Biochemist: The target is the cold shock-like protein CspA from Nitrosomonadales.

Target sequence: MTTGTVKWFNDSKGFGFITPDNGSEDLFAHFSAINMNGFKTLTEGQKVTFEVIQGPKGKQASNIRSA

Starting antibody Fv, numbered sequentially along each chain: VH: QVQLVQSGAEVKKPGSSVKVSCKASGGTLDFTVVGWVRQAPGQGLEWVGSVYPNRGTTNYARKFQGRVTITADKSSNIAYMELTSLRFEDTAVYYCARDDLELTIKRQKKNLDVLVVWGQGTTVTVSS VL: QSALTQPPSASGSPGQSVTISCTGTYNDFGDDGSVSWYQQHAGKVPKLMIFEVNERLSGVPDRFSGSKSGNTASLTVSGLQAEDEADYYCSSFNNKLLKFVFGGGTKLTVL

The two are predicted to dock like this:
Amino acid sequence: MTTGTVKWFNDSKGFGFITPDNGSEDLFAHFSAINMNGFKTLTEGQKVTFEVIQGPKGKQASNIRSA
Amino acid sequence: QVQLVQSGAEVKKPGSSVKVSCKASGGTLDFTVVGWVRQAPGQGLEWVGSVYPNRGTTNYARKFQGRVTITADKSSNIAYMELTSLRFEDTAVYYCARDDLELTIKRQKKNLDVLVVWGQGTTVTVSS
Amino acid sequence: QSALTQPPSASGSPGQSVTISCTGTYNDFGDDGSVSWYQQHAGKVPKLMIFEVNERLSGVPDRFSGSKSGNTASLTVSGLQAEDEADYYCSSFNNKLLKFVFGGGTKLTVL
């Protein structure tokens, strides 16, 4: 369980980046990894919790929830 | 490397429709924009429209609005462009093209939409 | 019908420099002022050379450079070589409308 802040999110392409609070590198965030009902999106500056997994494009966030 | 492979040449009559396919291989259409650009004989490049496969968002040049439908099937990694009510002036090579995810990640810019990878083109000839 | 204006032709001798202009309105380039340049040899598919005004794609020789001043972008080809003979297109992307615009193209002849 890791916390961080959304750096940016492009709704049209369905991805963005999260800056972890623990100082590790920014993480790729795909819209399908967002744990919410309805249209899955993130807002720049939003506080989130997530898990770090190894994805096809390197490390990425999973199970992303609002903090 | 991602490659875009397009369907073969088409000969069509005026008033008919054409649907051109664009398959991504060696990678995915996810996280990208796929644009369609045409080039009439001896003419320049002309943007027809685009789709964002993950969300299904489409944008069309005003000239083609109402005649073009661009779609993407993420499960098969194929994008399509359908152009209806064909005219003689629609005779052209139709290219699909997309941005490059690695470039977007490297630049880390929210809005970096650049047509990096190009298909081989599909010749559409409209003649009676 | 393109929104971006390019000269229809340009020429230079081997070893010289040639600059190709690309003019639009302030709205054509969007808020970011982003410009891309494509090279197309006869019978070939277009190839991206420059993006974001002045960034070369990997593998593009450094004799290709881009710049922009106001609503006019420029592609400069220095140290001109025979293989540079091609058509060159500028383009912009409007990130609010999510639309691309191309220039009319410039045929570069190496004399």

Structural biologist: All the structures, and every judgement of whether binding rises, falls or holds, are computed rather than measured.

Biochemist: Would you estimate that VH R55K + L101Y improves, impairs or maintains binding?

Structural biologist: It likely maintains binding, so the starting sequence remains the working design. In CDR-H2, VH Arg55 hydrogen-bonds to the backbone of target Asp11 and Lys40 and touches Ser12, Phe31 and Phe39, whereas lysine only rests against Asp11. In CDR-H3, VH Tyr101 trades target Phe15 for Phe28 and keeps Lys57. VH Asn54 gains packing against target Lys13, so gains may offset losses.

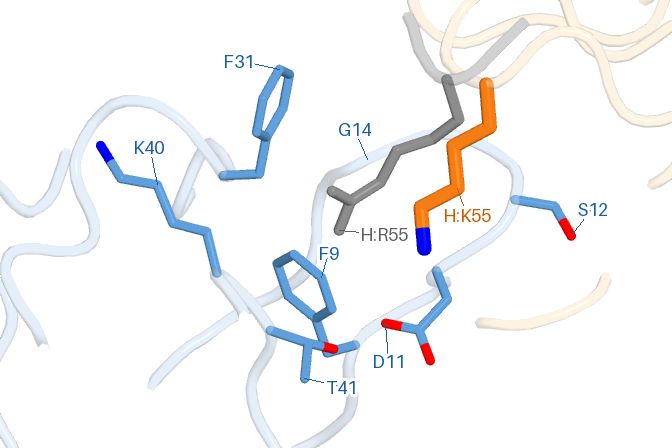
VH R55K near target Asp11, Ser12, Phe31 and Lys40, with the old side chain gray, the new one orange and target residues blue. Throughout, dashed lines are the polar contacts of just the one model drawn; only those that persist from model to model count as bonds in the text.

Biochemist: Predict the consequence of VH F31N + L101M for target engagement.

Structural biologist: Probably stronger engagement, and this becomes the working design. In CDR-H1, VH Phe31 lies against target Phe15, Phe28 and His30. Asparagine keeps Phe15 and hydrogen-bonds to His30. The flexible VH Met101 picks up target Phe28 while retaining Phe15 and Lys57. The pair may add a polar bond without uncovering the aromatic patch, but neither replacement can take the credit alone.

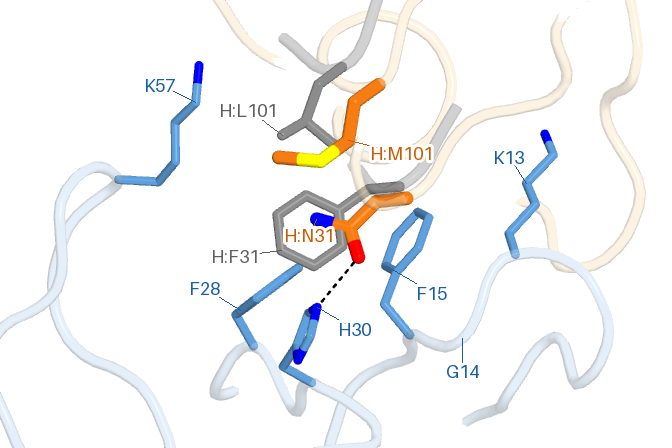
VH F31N + L101M with target Phe15, Phe28, His30 and Lys57.

Biochemist: What verdict would you give VH N31Y + D113F?

Structural biologist: Unfavourable; predicted binding goes down. VH Tyr31 touches target Phe15, Phe28 and His30 but lacks the hydrogen bond. In CDR-H3, VH Asp113 forms a salt bridge with target Lys13, whereas phenylalanine finds no lasting partner. A new hydrogen bond from VH Thr104 to that lysine apparently fails to compensate.

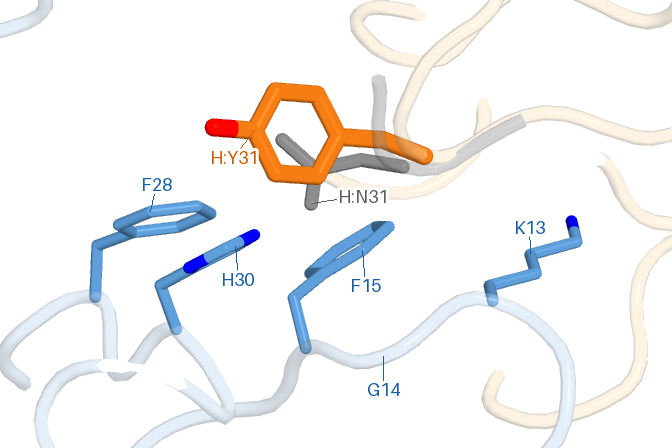
VH N31Y with target Phe15, Phe28 and His30.

Biochemist: Does VH N31H + R55G improve, impair or maintain binding?

Structural biologist: It is predicted to impair binding severely. VH His31 keeps the hydrogen bond to target His30 and adds one to the Lys13 backbone. Glycine at VH 55, however, gives up arginine's network and only grazes target Ser12. Losing that side chain is a plausible cause, though histidine may contribute.

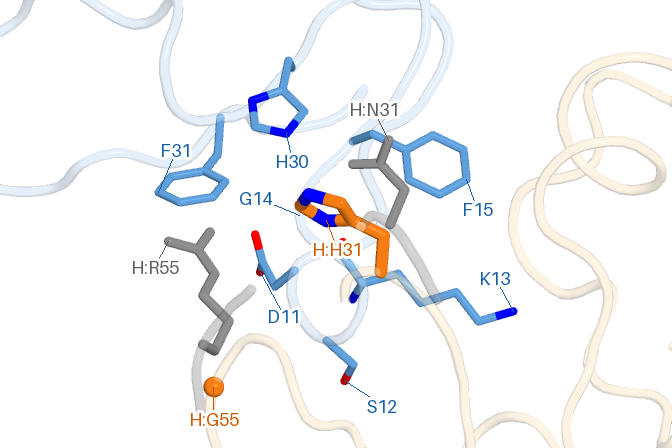
VH N31H + R55G with target Asp11, Ser12, Lys13, His30 and Phe31.

Biochemist: What would VH E102S do to engagement?

Structural biologist: Weaker engagement is expected. VH Glu102, in CDR-H3, lies against Lys57 in a target loop and forms a salt bridge with it. Serine is short and uncharged and holds no stable contact. As this is the only replacement, the charge pair appears useful.

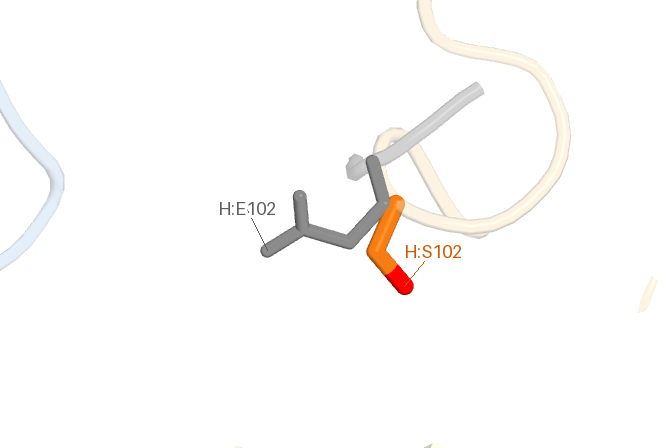
VH E102S, with the old binder laid onto the new pose and no target residue close enough to draw.

Biochemist: And your verdict on VH R55F?

Structural biologist: Favourable; computed binding goes up, and the working design takes it on. Arginine's hydrogen bonds to the target backbone disappear, and the ring settles against target Asp11, Ser12, Gly14 and Phe31. I infer that covering this loop and the nearby helical phenylalanine with a rigid, nonpolar side chain is worth more than those bonds. Lysine and glycine cover little of that surface.

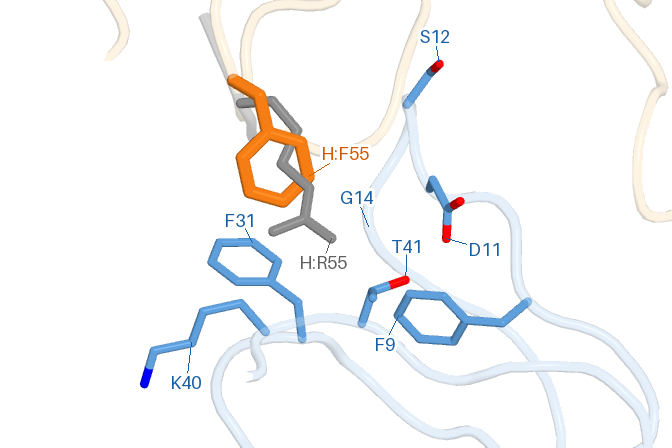
VH R55F with target Asp11, Ser12, Gly14 and Phe31.

Biochemist: Estimate how VH K109R + K110D affects binding.

Structural biologist: It likely impairs binding. Both sit in CDR-H3. VH 109 just brushes target Trp8 with either side chain. VH Lys110 runs along target Trp8, Phe9 and Asn10, with its backbone hydrogen-bonded to Asn10, while aspartate retains only Trp8. That suggests lysine's long hydrocarbon stem suits this strand, although the pair doesn't isolate it.

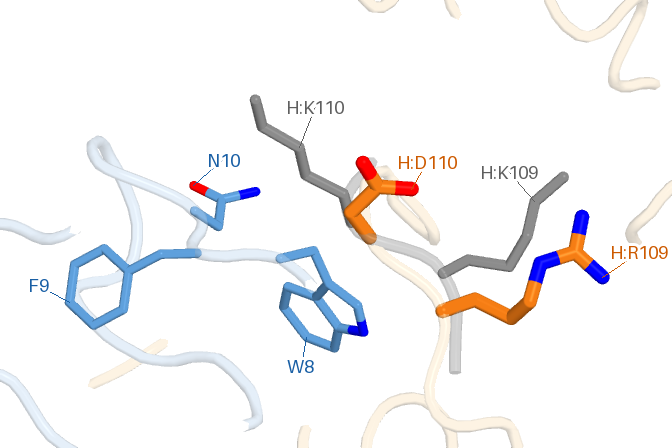
VH K109R + K110D with target Trp8, Phe9 and Asn10.

Biochemist: What do you predict for engagement with VH D99E + L112F?

Structural biologist: Probably much weaker engagement. The direct contacts of these CDR-H3 residues don't explain it: VH 99 keeps its salt bridge to target Lys13, and VH 112 keeps its backbone hydrogen bond there. Elsewhere, VH Ile105 loses target Phe17, VH Gln108 loses target Lys7, and VH Phe55 loses target Ser12. The larger side chains may shift the loop.

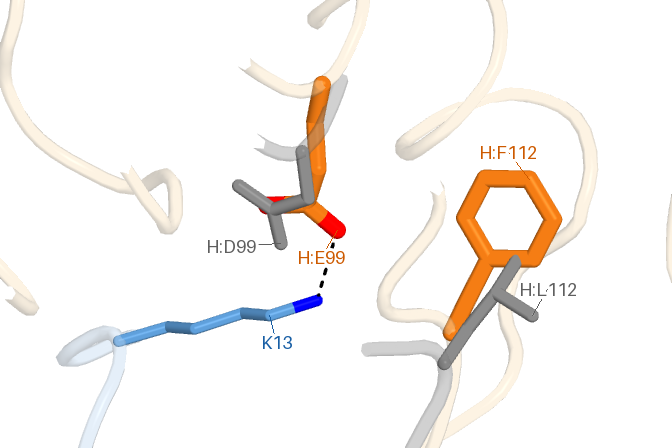
VH D99E + L112F with target Lys13.

Biochemist: How would you judge VH T104Q + VL L98K?

Structural biologist: Favourable; predicted binding rises, and both join the working design. In CDR-H3, VH Gln104 keeps threonine's contact with target Phe15, and its longer side chain adds a hydrogen bond to Lys13. VL 98, in CDR-L3, only skims target Ser12 before and after. The contacts point to the glutamine, but no variant separates the two.

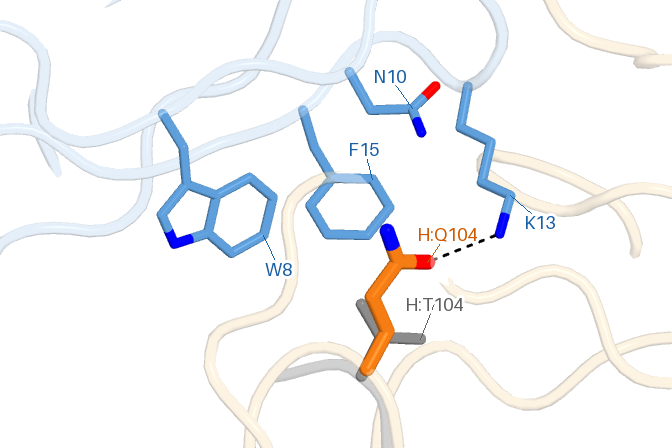
VH T104Q with target Trp8, Asn10, Lys13 and Phe15.

Biochemist: Would VH K110G + L112Q improve, impair or maintain binding?

Structural biologist: It likely impairs binding greatly. VH Gly110 keeps the backbone bond to target Asn10 but has no side chain to cover Trp8 and Phe9. VH Gln112 loses leucine's backbone bond to target Lys13. Other residues gain packing around that lysine, yet the salt bridge to target Lys57 and contacts with Phe28 disappear, suggesting a wider disturbance of CDR-H3.

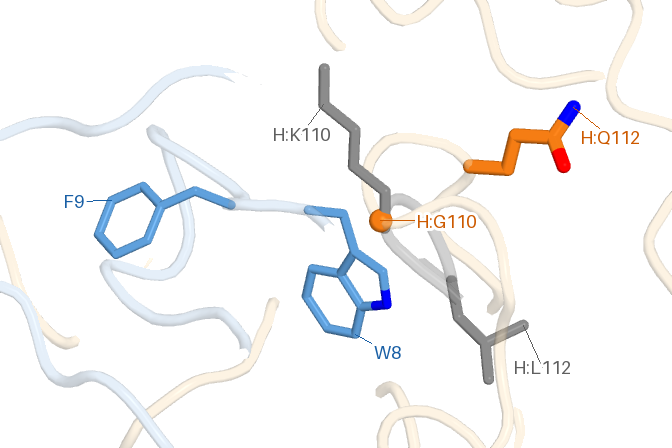
VH K110G + L112Q with target Trp8 and Phe9.

Biochemist: What consequence would VH K106R have for engagement?

Structural biologist: Probably no change, so the working design keeps lysine. Neither side chain makes a persistent target contact from this CDR-H3 position, and both are positive, which may explain the indifference.

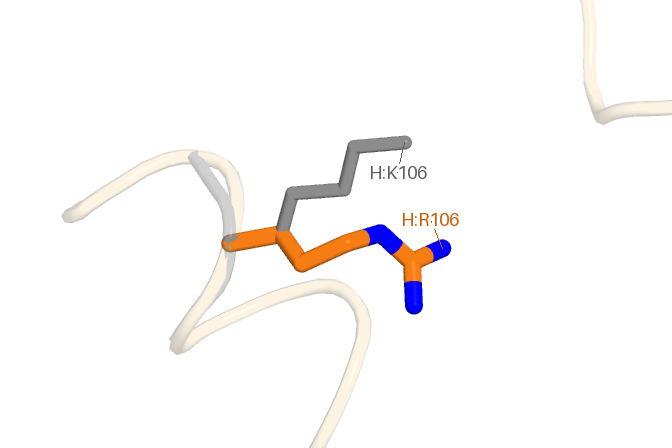
VH K106R, with no target residue near enough to show.

Biochemist: What is your verdict on VH N31E + Q108Y?

Structural biologist: Very unfavourable; modelled binding drops sharply. In CDR-H3, VH Gln108 hydrogen-bonds to target Lys7 and Trp8. Tyrosine touches target Phe17 and Asp26, but loses Lys7 and bonds to Trp8 only through its own backbone. VH Lys110 also slips off target Trp8 and Phe9. VH Glu31 retains the bond to target His30, though its new charge could carry a cost.

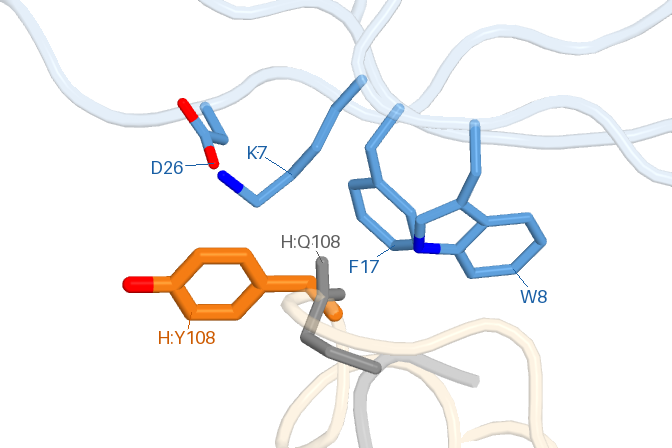
VH Q108Y with target Lys7, Trp8, Phe17 and Asp26.

Biochemist: Estimate the effect of VH N31P on binding.

Structural biologist: A large impairment is predicted. Proline still touches target Phe15, but its side chain cannot hydrogen-bond to His30. Further away, VH Asp99 loses its salt bridge to target Lys13, and VH Phe55 loses target Ser12. Proline's constrained backbone may therefore alter how the antibody sits, beyond removing a local bond.

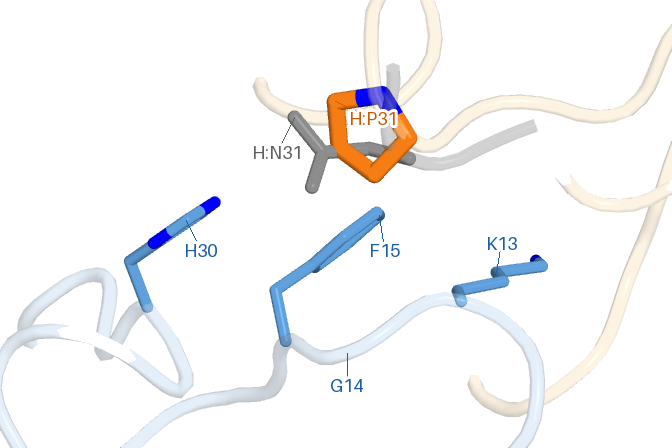
VH N31P with target Lys13, Gly14, Phe15 and His30.

Biochemist: Predict what VH D99L + VL K98Y does to engagement.

Structural biologist: Probably far weaker engagement. Leucine at VH 99 resembles aspartate in shape but lacks its charge, and the salt bridge to target Lys13 becomes a glancing contact. VL 98 still hardly reaches target Ser12. The lost charge pair is the likelier cause, though both changed together.

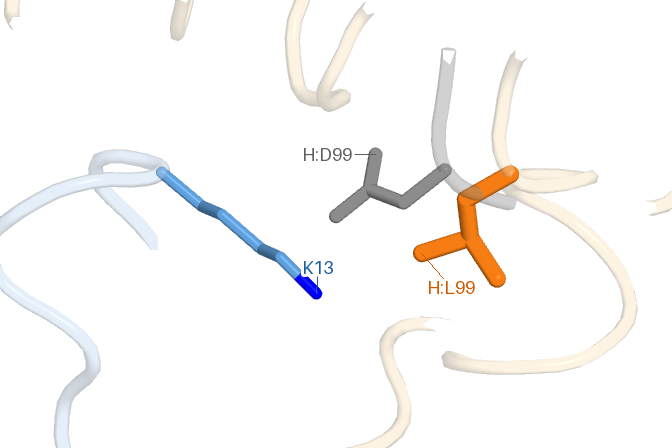
VH D99L with target Lys13.

Biochemist: What verdict would you give VH L112R + D113K?

Structural biologist: Strongly unfavourable; predicted binding falls steeply. This variant cannot be placed reliably on the target, so its contacts are unknown. In the working design, the VH Leu112 backbone and VH Asp113 side chain both hold target Lys13. Putting positive charges there would plausibly repel it.

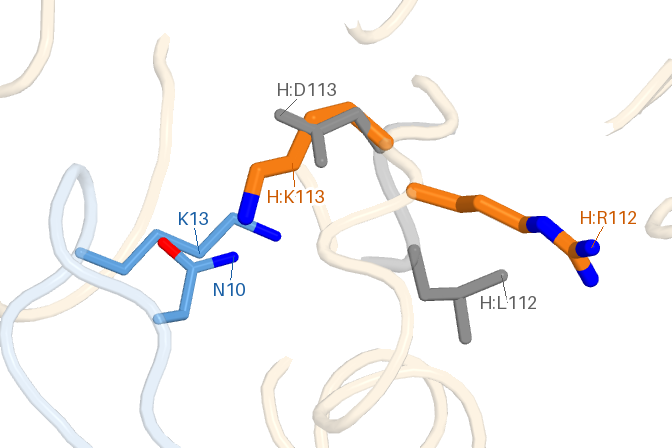
VH L112R + D113K laid onto the earlier design's pose, with target Asn10 and Lys13.

Biochemist: Which design comes out best overall?

Structural biologist: The one carrying VH F31N + R55F + L101M + T104Q and VL L98K. It is predicted to bind far better than the start, and its interface is modelled with confidence.

Its sequence: VH: QVQLVQSGAEVKKPGSSVKVSCKASGGTLDNTVVGWVRQAPGQGLEWVGSVYPNFGTTNYARKFQGRVTITADKSSNIAYMELTSLRFEDTAVYYCARDDMELQIKRQKKNLDVLVVWGQGTTVTVSS VL: QSALTQPPSASGSPGQSVTISCTGTYNDFGDDGSVSWYQQHAGKVPKLMIFEVNERLSGVPDRFSGSKSGNTASLTVSGLQAEDEADYYCSSFNNKLKKFVFGGGTKLTVL

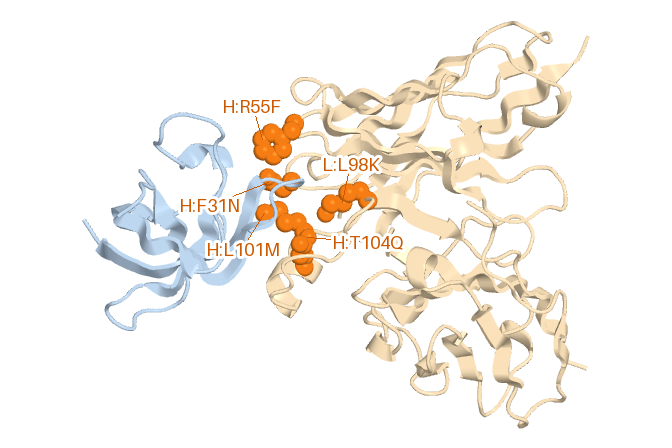
The whole final complex, with the target pale blue, the binder pale orange and side chains that differ from the start as orange spheres.

Biochemist: So what does this target want from a binder?

Structural biologist: The predictions favour surrounding target Lys13 with acidic and polar partners: salt bridges from VH Asp99 and Asp113, and hydrogen bonds from VH Gln104 and the VH Leu112 backbone. VH Tyr52 and Asn54 support the same loop, while another acid, VH Glu102, pairs with target Lys57.

They also favour nonpolar cover for the target's aromatics: VH Phe55 on target Phe31, VH Met101 and Ile105 across target Phe15, Phe17 and Phe28, and the long VH Lys110 along target Trp8 and Phe9. Neutral amides appear to suit the neighbouring polar groups, with VH Asn31 at target His30 and VH Gln108 at target Lys7 and Trp8.

The clearest things to avoid are proline at VH 31 and losing the acid at VH 102. Paired variants also argue, less specifically, against glycine at VH 55, shortening VH Lys110, tyrosine at VH 108, and removing acids or adding bulk or positive charge at VH 99, 112 and 113.